# Mutating a minibinder against a Treponema DUF7683 protein

The surface covered by this 91-residue minibinder spans several strands and neighbouring loops of a DUF7683 domain-containing protein from Treponema. It is rich in aromatic side chains, with charged groups, many of them acidic, set among them. All structures and binding effects described here were computed rather than measured, and they may be mistaken.

Target sequence: MTRCIRYFDKISEEYVGMYELPTTISLNDLIEFLGARVPEYDPMLYYCYEIYITDRPFYERILNINLDFDKYDYFLECDA

Starting binder: NNLSPGETPAEGIARLKKAIKYILRYMAASADDEGKAKFKEGIALLDSDDLKKEDVDFVIAVFLKYASAHGFGEAKAPVIVHELEVLKSLV

Here is the predicted structure of the unmutated complex.
Amino acid sequence: MTRCIRYFDKISEEYVGMYELPTTISLNDLIEFLGARVPEYDPMLYYCYEIYITDRPFYERILNINLDFDKYDYFLECDA
Amino acid sequence: NNLSPGETPAEGIARLKKAIKYILRYMAASADDEGKAKFKEGIALLDSDDLKKEDVDFVIAVFLKYASAHGFGEAKAPVIVHELEVLKSLV
């Protein structure tokens, strides 16, 4: 299982690509960050969780990249 | 039934449509022509202002048909289906 951030063009809505999360980021780190956004039926974070502009500091720090919320929608996902 | 805290039903519908549409966009990106066509049908239904319970059932069926091919196995697929059932309950 690999966790990633998938992103989609805001205008065309087509899938563009993904960034893999570093292996140093655990499931518990993500659950702790997401907090109340995690429903009881998804303890493994199998669903896709939209990344909002207010989440930027957390994700830019762990990925060491800049996100462009003017151009893309981003989702935290897991890869099979 | 499982809206986010403070979320209206309309906001929940919009959020669920967006997330599920992008799941279908992801699956379509690597699908063959038949799969792409089915995912695009599902996306068009989700974009509709007149989304009905039957349309959500179509999206569930398309998702499940192709789920394992796109990494949505027995552990993951039920979570996506649950979110689709939440959407169905709101329309």

At the start, the binder's helix 1 lay against target Phe8, Tyr15 and Phe75, and its helix 4 against target Tyr41, Tyr46 and Tyr47. Each design mutated the best binder so far, called the working design, and was compared with it.

## 1. Tyr22Met/Tyr26Glu

Both tyrosines sat on helix 1. Binder Tyr22 touched target Phe8, Glu13 and Phe75 and hydrogen-bonded to Asp73, while binder Tyr26 touched target Phe8 and Tyr15 and hydrogen-bonded to Arg6. The mutant complex was predicted to be looser, and the pair was dropped.

Met22 kept only the two phenylalanines. Glu26 formed a salt bridge with target Arg6 but lost Tyr15 and lay near Glu77 and Asp79. Reduced packing and charge repulsion may both have contributed.

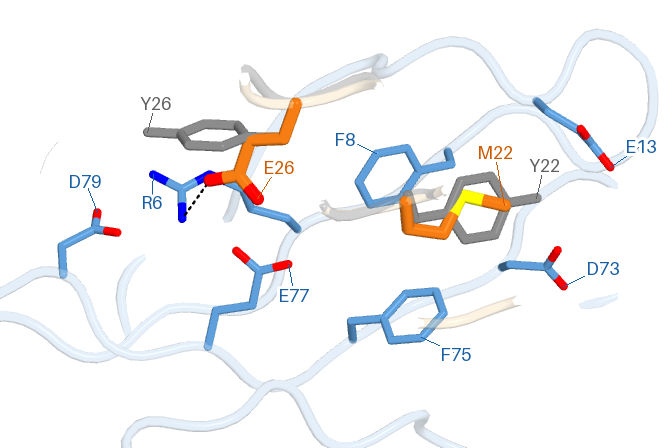
Tyr22Met/Tyr26Glu near target Arg6, Phe8 and Phe75, with old side chains gray, new ones orange and target residues blue. Dashes in these pictures mark polar contacts in a single prediction; only those that persist from model to model count as bonds in the text.

## 2. Tyr22Leu/Lys76Trp

Tyr22 was replaced again, along with Lys76 of helix 4, which rested on target Tyr46 and Cys78 and hydrogen-bonded to the latter's backbone. The prediction: a far worse binder.

Leu22 lost target Glu13 and Asp73, while Trp76 kept the lysine's contacts. The bulky indole may have been hard to accommodate, but the contacts do not explain the size of the drop.

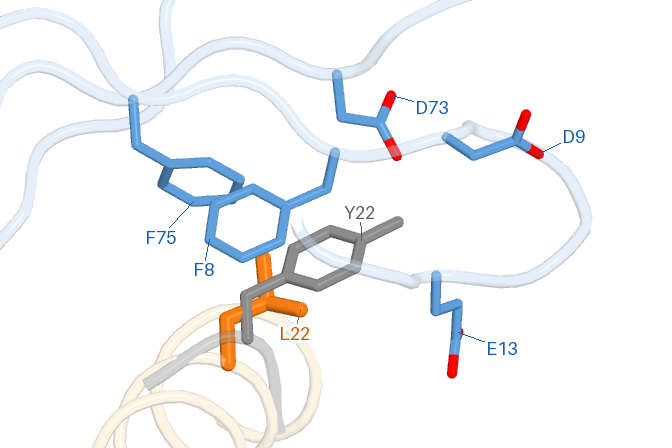
Tyr22Leu beside target Phe8, Glu13, Asp73 and Phe75.

## 3. Arg25Met/Ile80Val

Arg25 of helix 1 touched target Phe8 and formed salt bridges with Glu13 and Glu14, and Ile80 of helix 4 met target Tyr47. The predicted outcome was essentially no change in affinity, so the working design stood.

Both replacements kept their packing partners. The arginine's salt bridges may have been worth little, or new contacts, including a bridge from binder Lys76 to target Glu77, may have compensated.

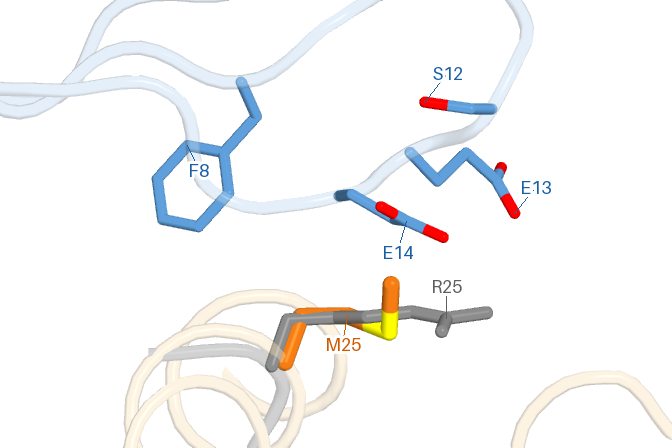
Arg25Met with target Phe8, Glu13 and Glu14.

## 4. Tyr26Gln/Gly71Phe

Binder Tyr26 lay against target Arg6, Phe8 and Tyr15, whereas Gly71, in a binder loop, only grazed target Ala80. As a variant of the working design, this was modelled as a weaker binder.

Gln26 kept target Phe8 and hydrogen-bonded to Glu77 but lost Arg6 and Tyr15. Phe71 found no new partner. The missing tyrosine ring is a plausible cause, although neither mutation was tried alone.

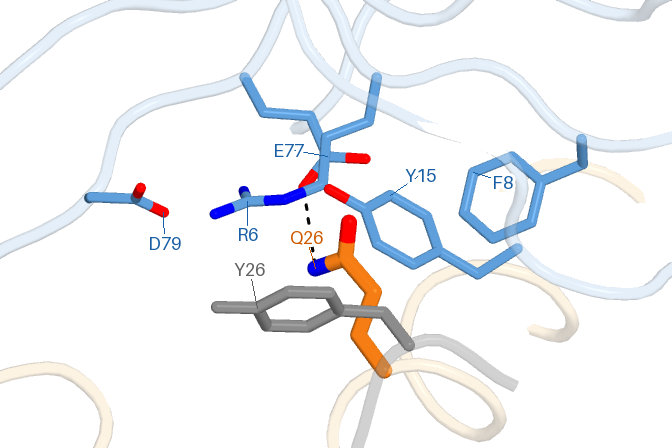
Tyr26Gln among target Arg6, Phe8, Tyr15 and Glu77.

## 5. Ala19Thr

Ala19 of helix 1 scarcely reached target Tyr47, Cys48 and Phe75. The complex bearing Ala19Thr was predicted to be tighter, and this became the working design.

Thr19 packed against all three and hydrogen-bonded to Tyr47, while binder Tyr22 lost contact with target Asp73. Threonine adds a methyl and a hydroxyl, which probably filled spare room and gave the target's tyrosine a polar partner.

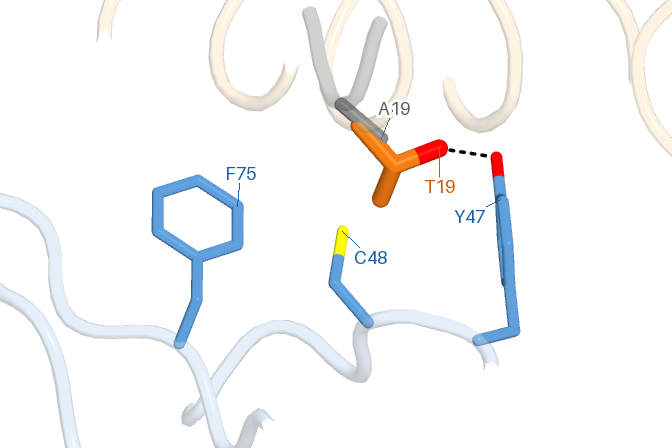
Ala19Thr with target Tyr47, Cys48 and Phe75.

## 6. Tyr22Phe/Glu83Val

Binder Tyr22 now touched target Phe8, Glu13 and Phe75. Glu83 of helix 4 lay against target Tyr41 and Tyr47, hydrogen-bonding to the former. The computed result: no real change in binding, and neither mutation was kept.

Phe22 preserved the ring's contacts, and Val83 touched both target tyrosines without the hydrogen bond. Nonpolar packing apparently sufficed for this pair.

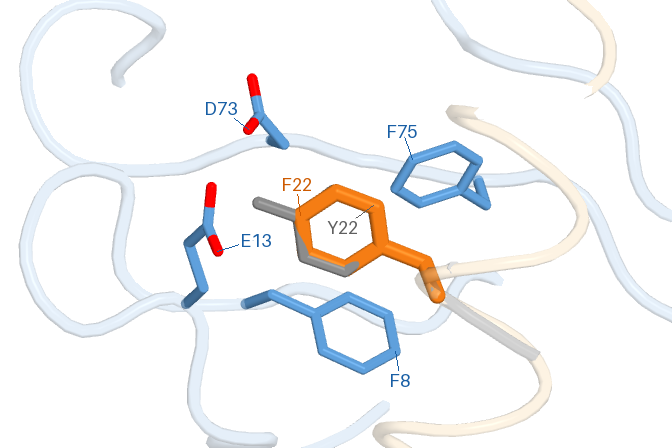
Tyr22Phe beside target Phe8, Glu13, Asp73 and Phe75.

## 7. Asn2Thr/Glu83Asp

Asn2, in the binder's opening loop, touched target Tyr41, the same ring to which binder Glu83 was hydrogen-bonded. For this pair, the predicted outcome was a loss of affinity.

Thr2 still touched target Tyr41, and Asp83 kept both the hydrogen bond and the packing with target Tyr41 and Tyr47. The contacts therefore offer no explanation.

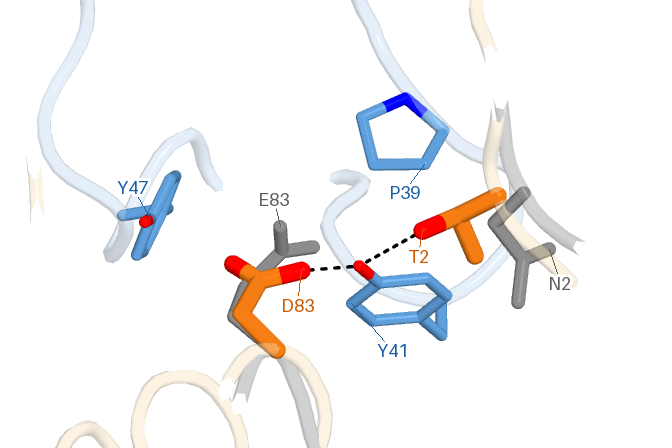
Asn2Thr/Glu83Asp near target Pro39, Tyr41 and Tyr47.

## 8. Tyr22Phe

This mutation removed only the hydroxyl from the binder ring lying on target Phe8, Glu13 and Phe75. The variant was expected to bind about as well as the working design, which stayed in place.

Phe22 kept all three contacts, suggesting that the hydroxyl was dispensable. By comparison, Glu83Val in design 6 was probably close to neutral too.

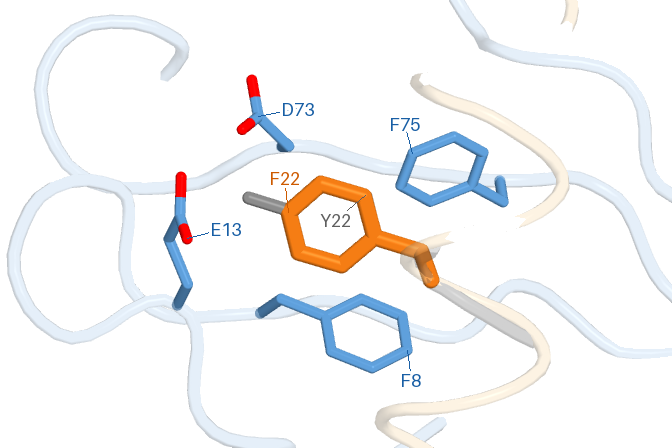
Tyr22Phe with target Phe8, Glu13, Asp73 and Phe75.

## 9. Glu83Asp

Binder Glu83, against target Tyr41 and Tyr47, was shortened by one methylene. The resulting complex was predicted to be looser.

The contacts again survived, but this mutation alone could account for design 7. Since the short valine was tolerated, reach alone is an unlikely cause. Aspartate may hold its charge less comfortably beside the two rings.

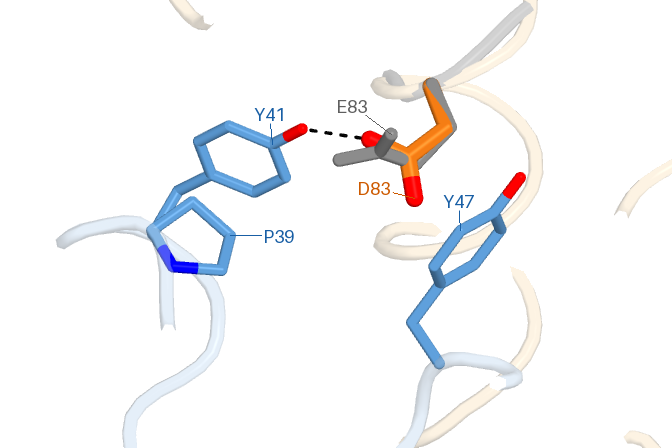
Glu83Asp beside target Pro39, Tyr41 and Tyr47.

## 10. Ile20His

Ile20 of helix 1 made only glancing contact with target Tyr47. The prediction for Ile20His: a better binder, carried forward together with Ala19Thr.

His20 settled against target Tyr47, and binder Tyr22 regained target Asp73, although binder Thr19 lost its hydrogen bond. A flat, polar imidazole probably suits the face or edge of this tyrosine better than a branched aliphatic chain.

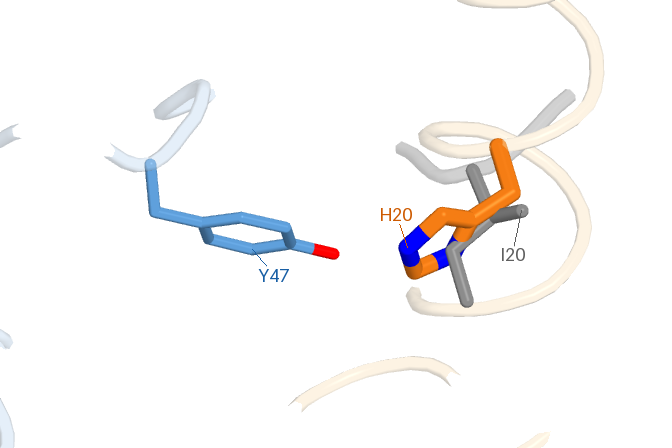
Ile20His next to target Tyr47.

## 11. Tyr22Asn/Tyr26Ile

These two binder tyrosines shared target Phe8 and hydrogen-bonded to target Asp73 and Arg6, respectively. The predicted outcome of replacing them was reduced affinity.

Asn22 touched only target Phe8 and Phe75. Ile26 retained packing with target Arg6, Phe8 and Tyr15, but both hydrogen bonds were gone. Smaller side chains probably covered this aromatic patch less fully, though the cost cannot be divided between them.

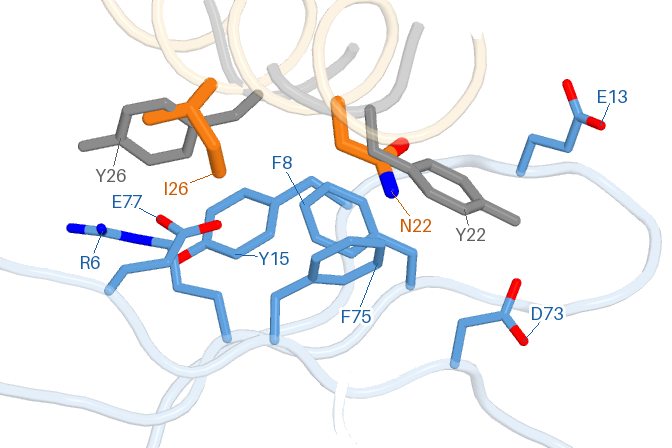
Tyr22Asn/Tyr26Ile among target Arg6, Phe8, Tyr15, Asp73 and Phe75.

## 12. Ser4Glu/Arg25Ala

Ser4, in the binder's opening loop, had no lasting target contact. Binder Arg25 touched target Phe8 and paired with Glu13 and Glu14. This variant was modelled as a stronger binder and became the working design.

Glu4 formed a salt bridge with target Arg37 and a hydrogen bond with Tyr52, while Ala25 kept only target Phe8. The new loop contacts may have outweighed the lost bridges, but neither mutation was isolated.

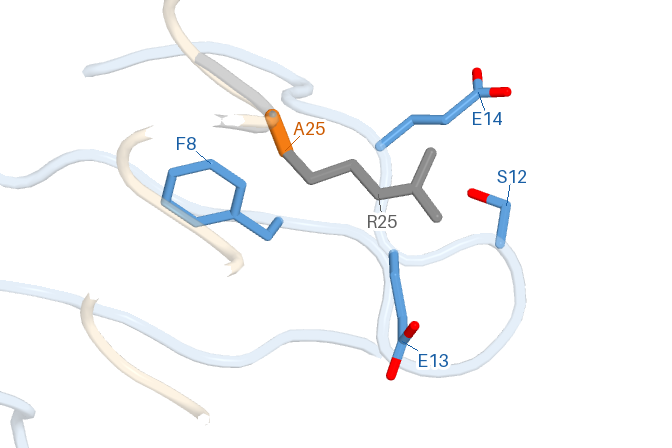
Arg25Ala with target Phe8, Glu13 and Glu14.

## 13. Lys18Ala

Lys18 of helix 1 formed salt bridges with target Glu50 and Asp73. With alanine there, the complex was predicted to be looser.

Ala18 made no consistent contact, and binder Asn2 also lost target Tyr41. A long, positive side chain appears to suit these two carboxylates. Compare binder Arg25, whose bridges were twice removed without a predicted net loss.

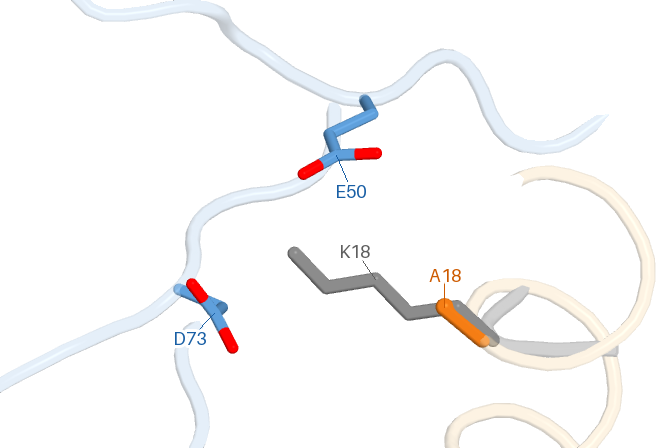
Lys18Ala with target Glu50 and Asp73.

## 14. Lys76Gln

Binder Lys76 touched target Tyr46 and Cys78, hydrogen-bonded to the Cys78 backbone and lay near the similarly charged Arg6. The computed result: binding about unchanged, so lysine stayed.

Gln76 kept target Tyr46 and the hydrogen bond, and binder Gly71 gained a backbone hydrogen bond with target Ala80. That bond and the relief of repulsion may have balanced the packing lost at Cys78.

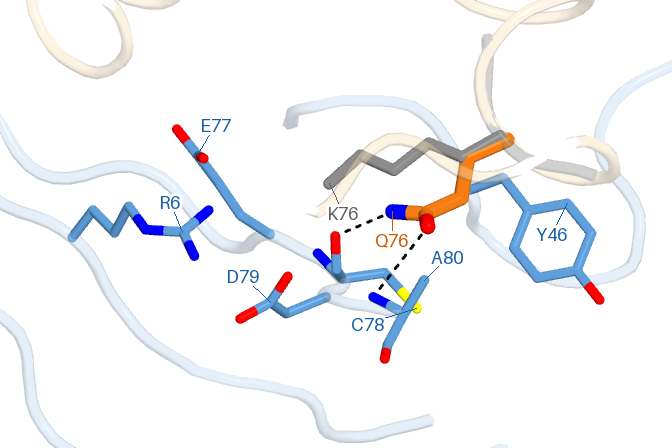
Lys76Gln near target Arg6, Tyr46, Cys78 and Ala80.

## 15. Lys21Asn/Tyr26Asp

On helix 1, Lys21 paired with target Glu13, and Tyr26 covered target Arg6, Phe8 and Tyr15. The predicted outcome was a loss of affinity.

Asn21 had no stable partner. Asp26 kept only target Phe8 and placed negative charge near Glu77. Either mutation could be responsible, though the result matched the earlier designs that removed Tyr26.

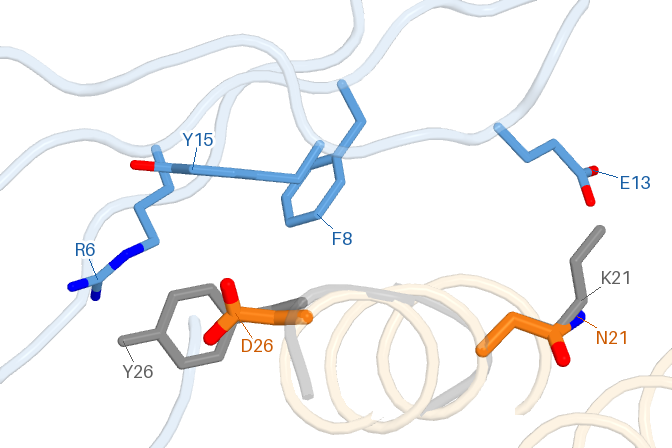
Lys21Asn/Tyr26Asp beside target Arg6, Phe8, Glu13 and Tyr15.

## 16. Ala75Glu/His82Arg

Ala75, in a binder loop, touched target Tyr46, and His82 of helix 4 touched target Tyr41. The variant was predicted to be about equally effective and was not adopted.

Both replacements kept their partners, and Glu75 added a hydrogen bond to target Tyr46. Such a bond may gain little when it merely replaces bonds to water.

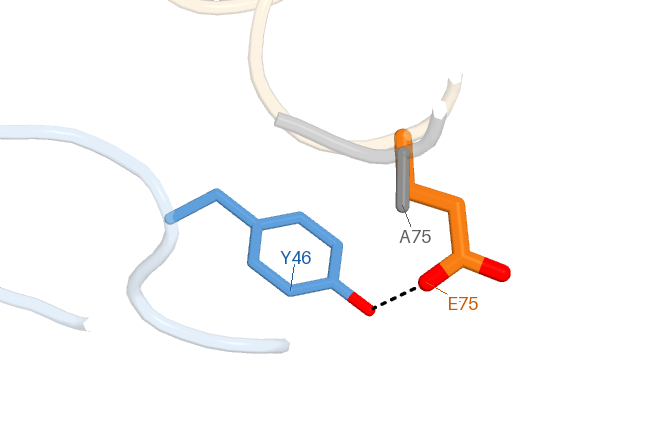
Ala75Glu next to target Tyr46.

## 17. Asp47Lys/Lys76Asn

Binder Asp47, on helix 2, lay near target Glu13. Binder Lys76 rested on target Tyr46 and Cys78, close to Arg6. The complex bearing both mutations was predicted to be tighter, and both were kept.

Lys47 formed a salt bridge with target Glu13. Asn76 touched target Tyr46 and Ala80 and kept the bond to the Cys78 backbone, while binder Gly71 hydrogen-bonded to target Ala80. Removing two like-charge pairings plausibly helped. The neutral result for Lys76Gln hints that the charge reversal mattered more, but asparagine may have contributed in its own way.

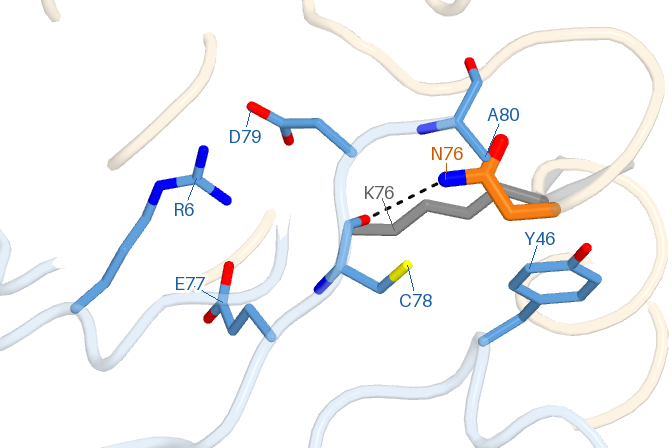
Lys76Asn among target Arg6, Tyr46, Cys78 and Ala80.

## 18. Pro5Asp

Pro5, in the binder's opening loop, leaned on target Ala36 and Arg37. The prediction: no appreciable change in binding, and proline was retained.

Asp5 only brushed target Ala36. Binder Glu4 lost its packing with target Arg37 and its hydrogen bond to Tyr52 but kept its salt bridge, which may be the loop's more useful contact.

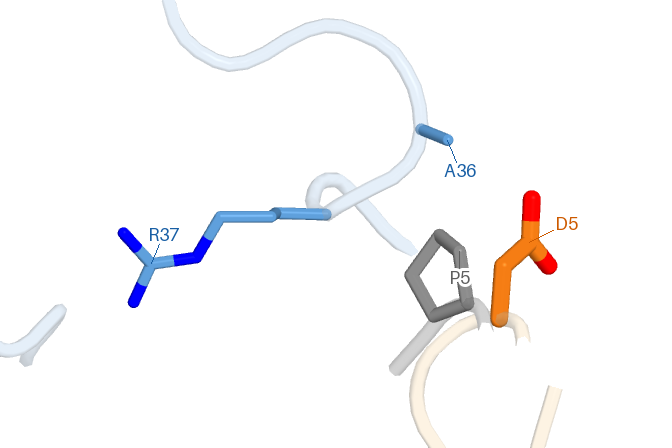
Pro5Asp beside target Ala36 and Arg37.

## What this target wants from a binder

The best overall was design 17, carrying Ser4Glu/Ala19Thr/Ile20His/Arg25Ala/Asp47Lys/Lys76Asn. It was predicted to bind far better than the start, with a confidently modelled interface in which binder His20 also hydrogen-bonded to target Tyr47.

Final binder: NNLEPGETPAEGIARLKKTHKYILAYMAASADDEGKAKFKEGIALLKSDDLKKEDVDFVIAVFLKYASAHGFGEANAPVIVHELEVLKSLV

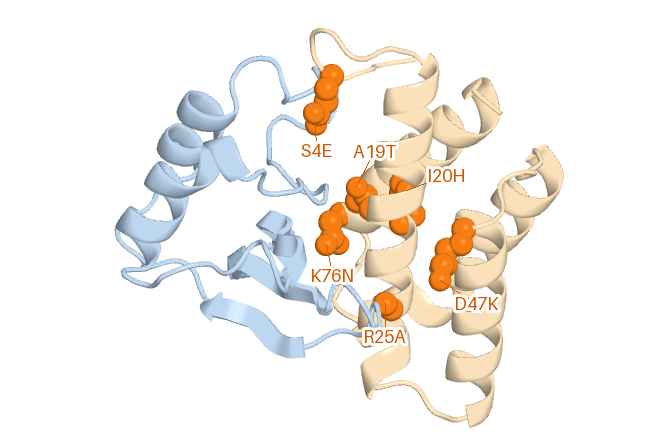
The whole final complex, with the target pale blue, the binder pale orange and side chains that differ from the start as orange spheres.

The predictions favored aromatic rings over the patch around target Phe8: tyrosine or phenylalanine at binder position 22, and tyrosine at 26. Against target Tyr47, they favored threonine at binder position 19 and histidine at 20. They also favored complementary charges, most clearly binder Lys18 against target Glu50 and Asp73. Paired mutations gave less direct support to binder Lys21 and Lys47 near target Glu13, binder Glu4 near target Arg37, and a neutral amide at binder position 76 bonding to the target backbone.

Binder positions 5, 25, 75, 80 and 82 appeared tolerant of the substitutions tried, and 83 accepted glutamate or valine. The predictions argued against aspartate at 83, alanine at 18, and combinations that removed a ring from 22 or 26, including those placing an acid near target Glu77 and, above all, Tyr22Leu/Lys76Trp.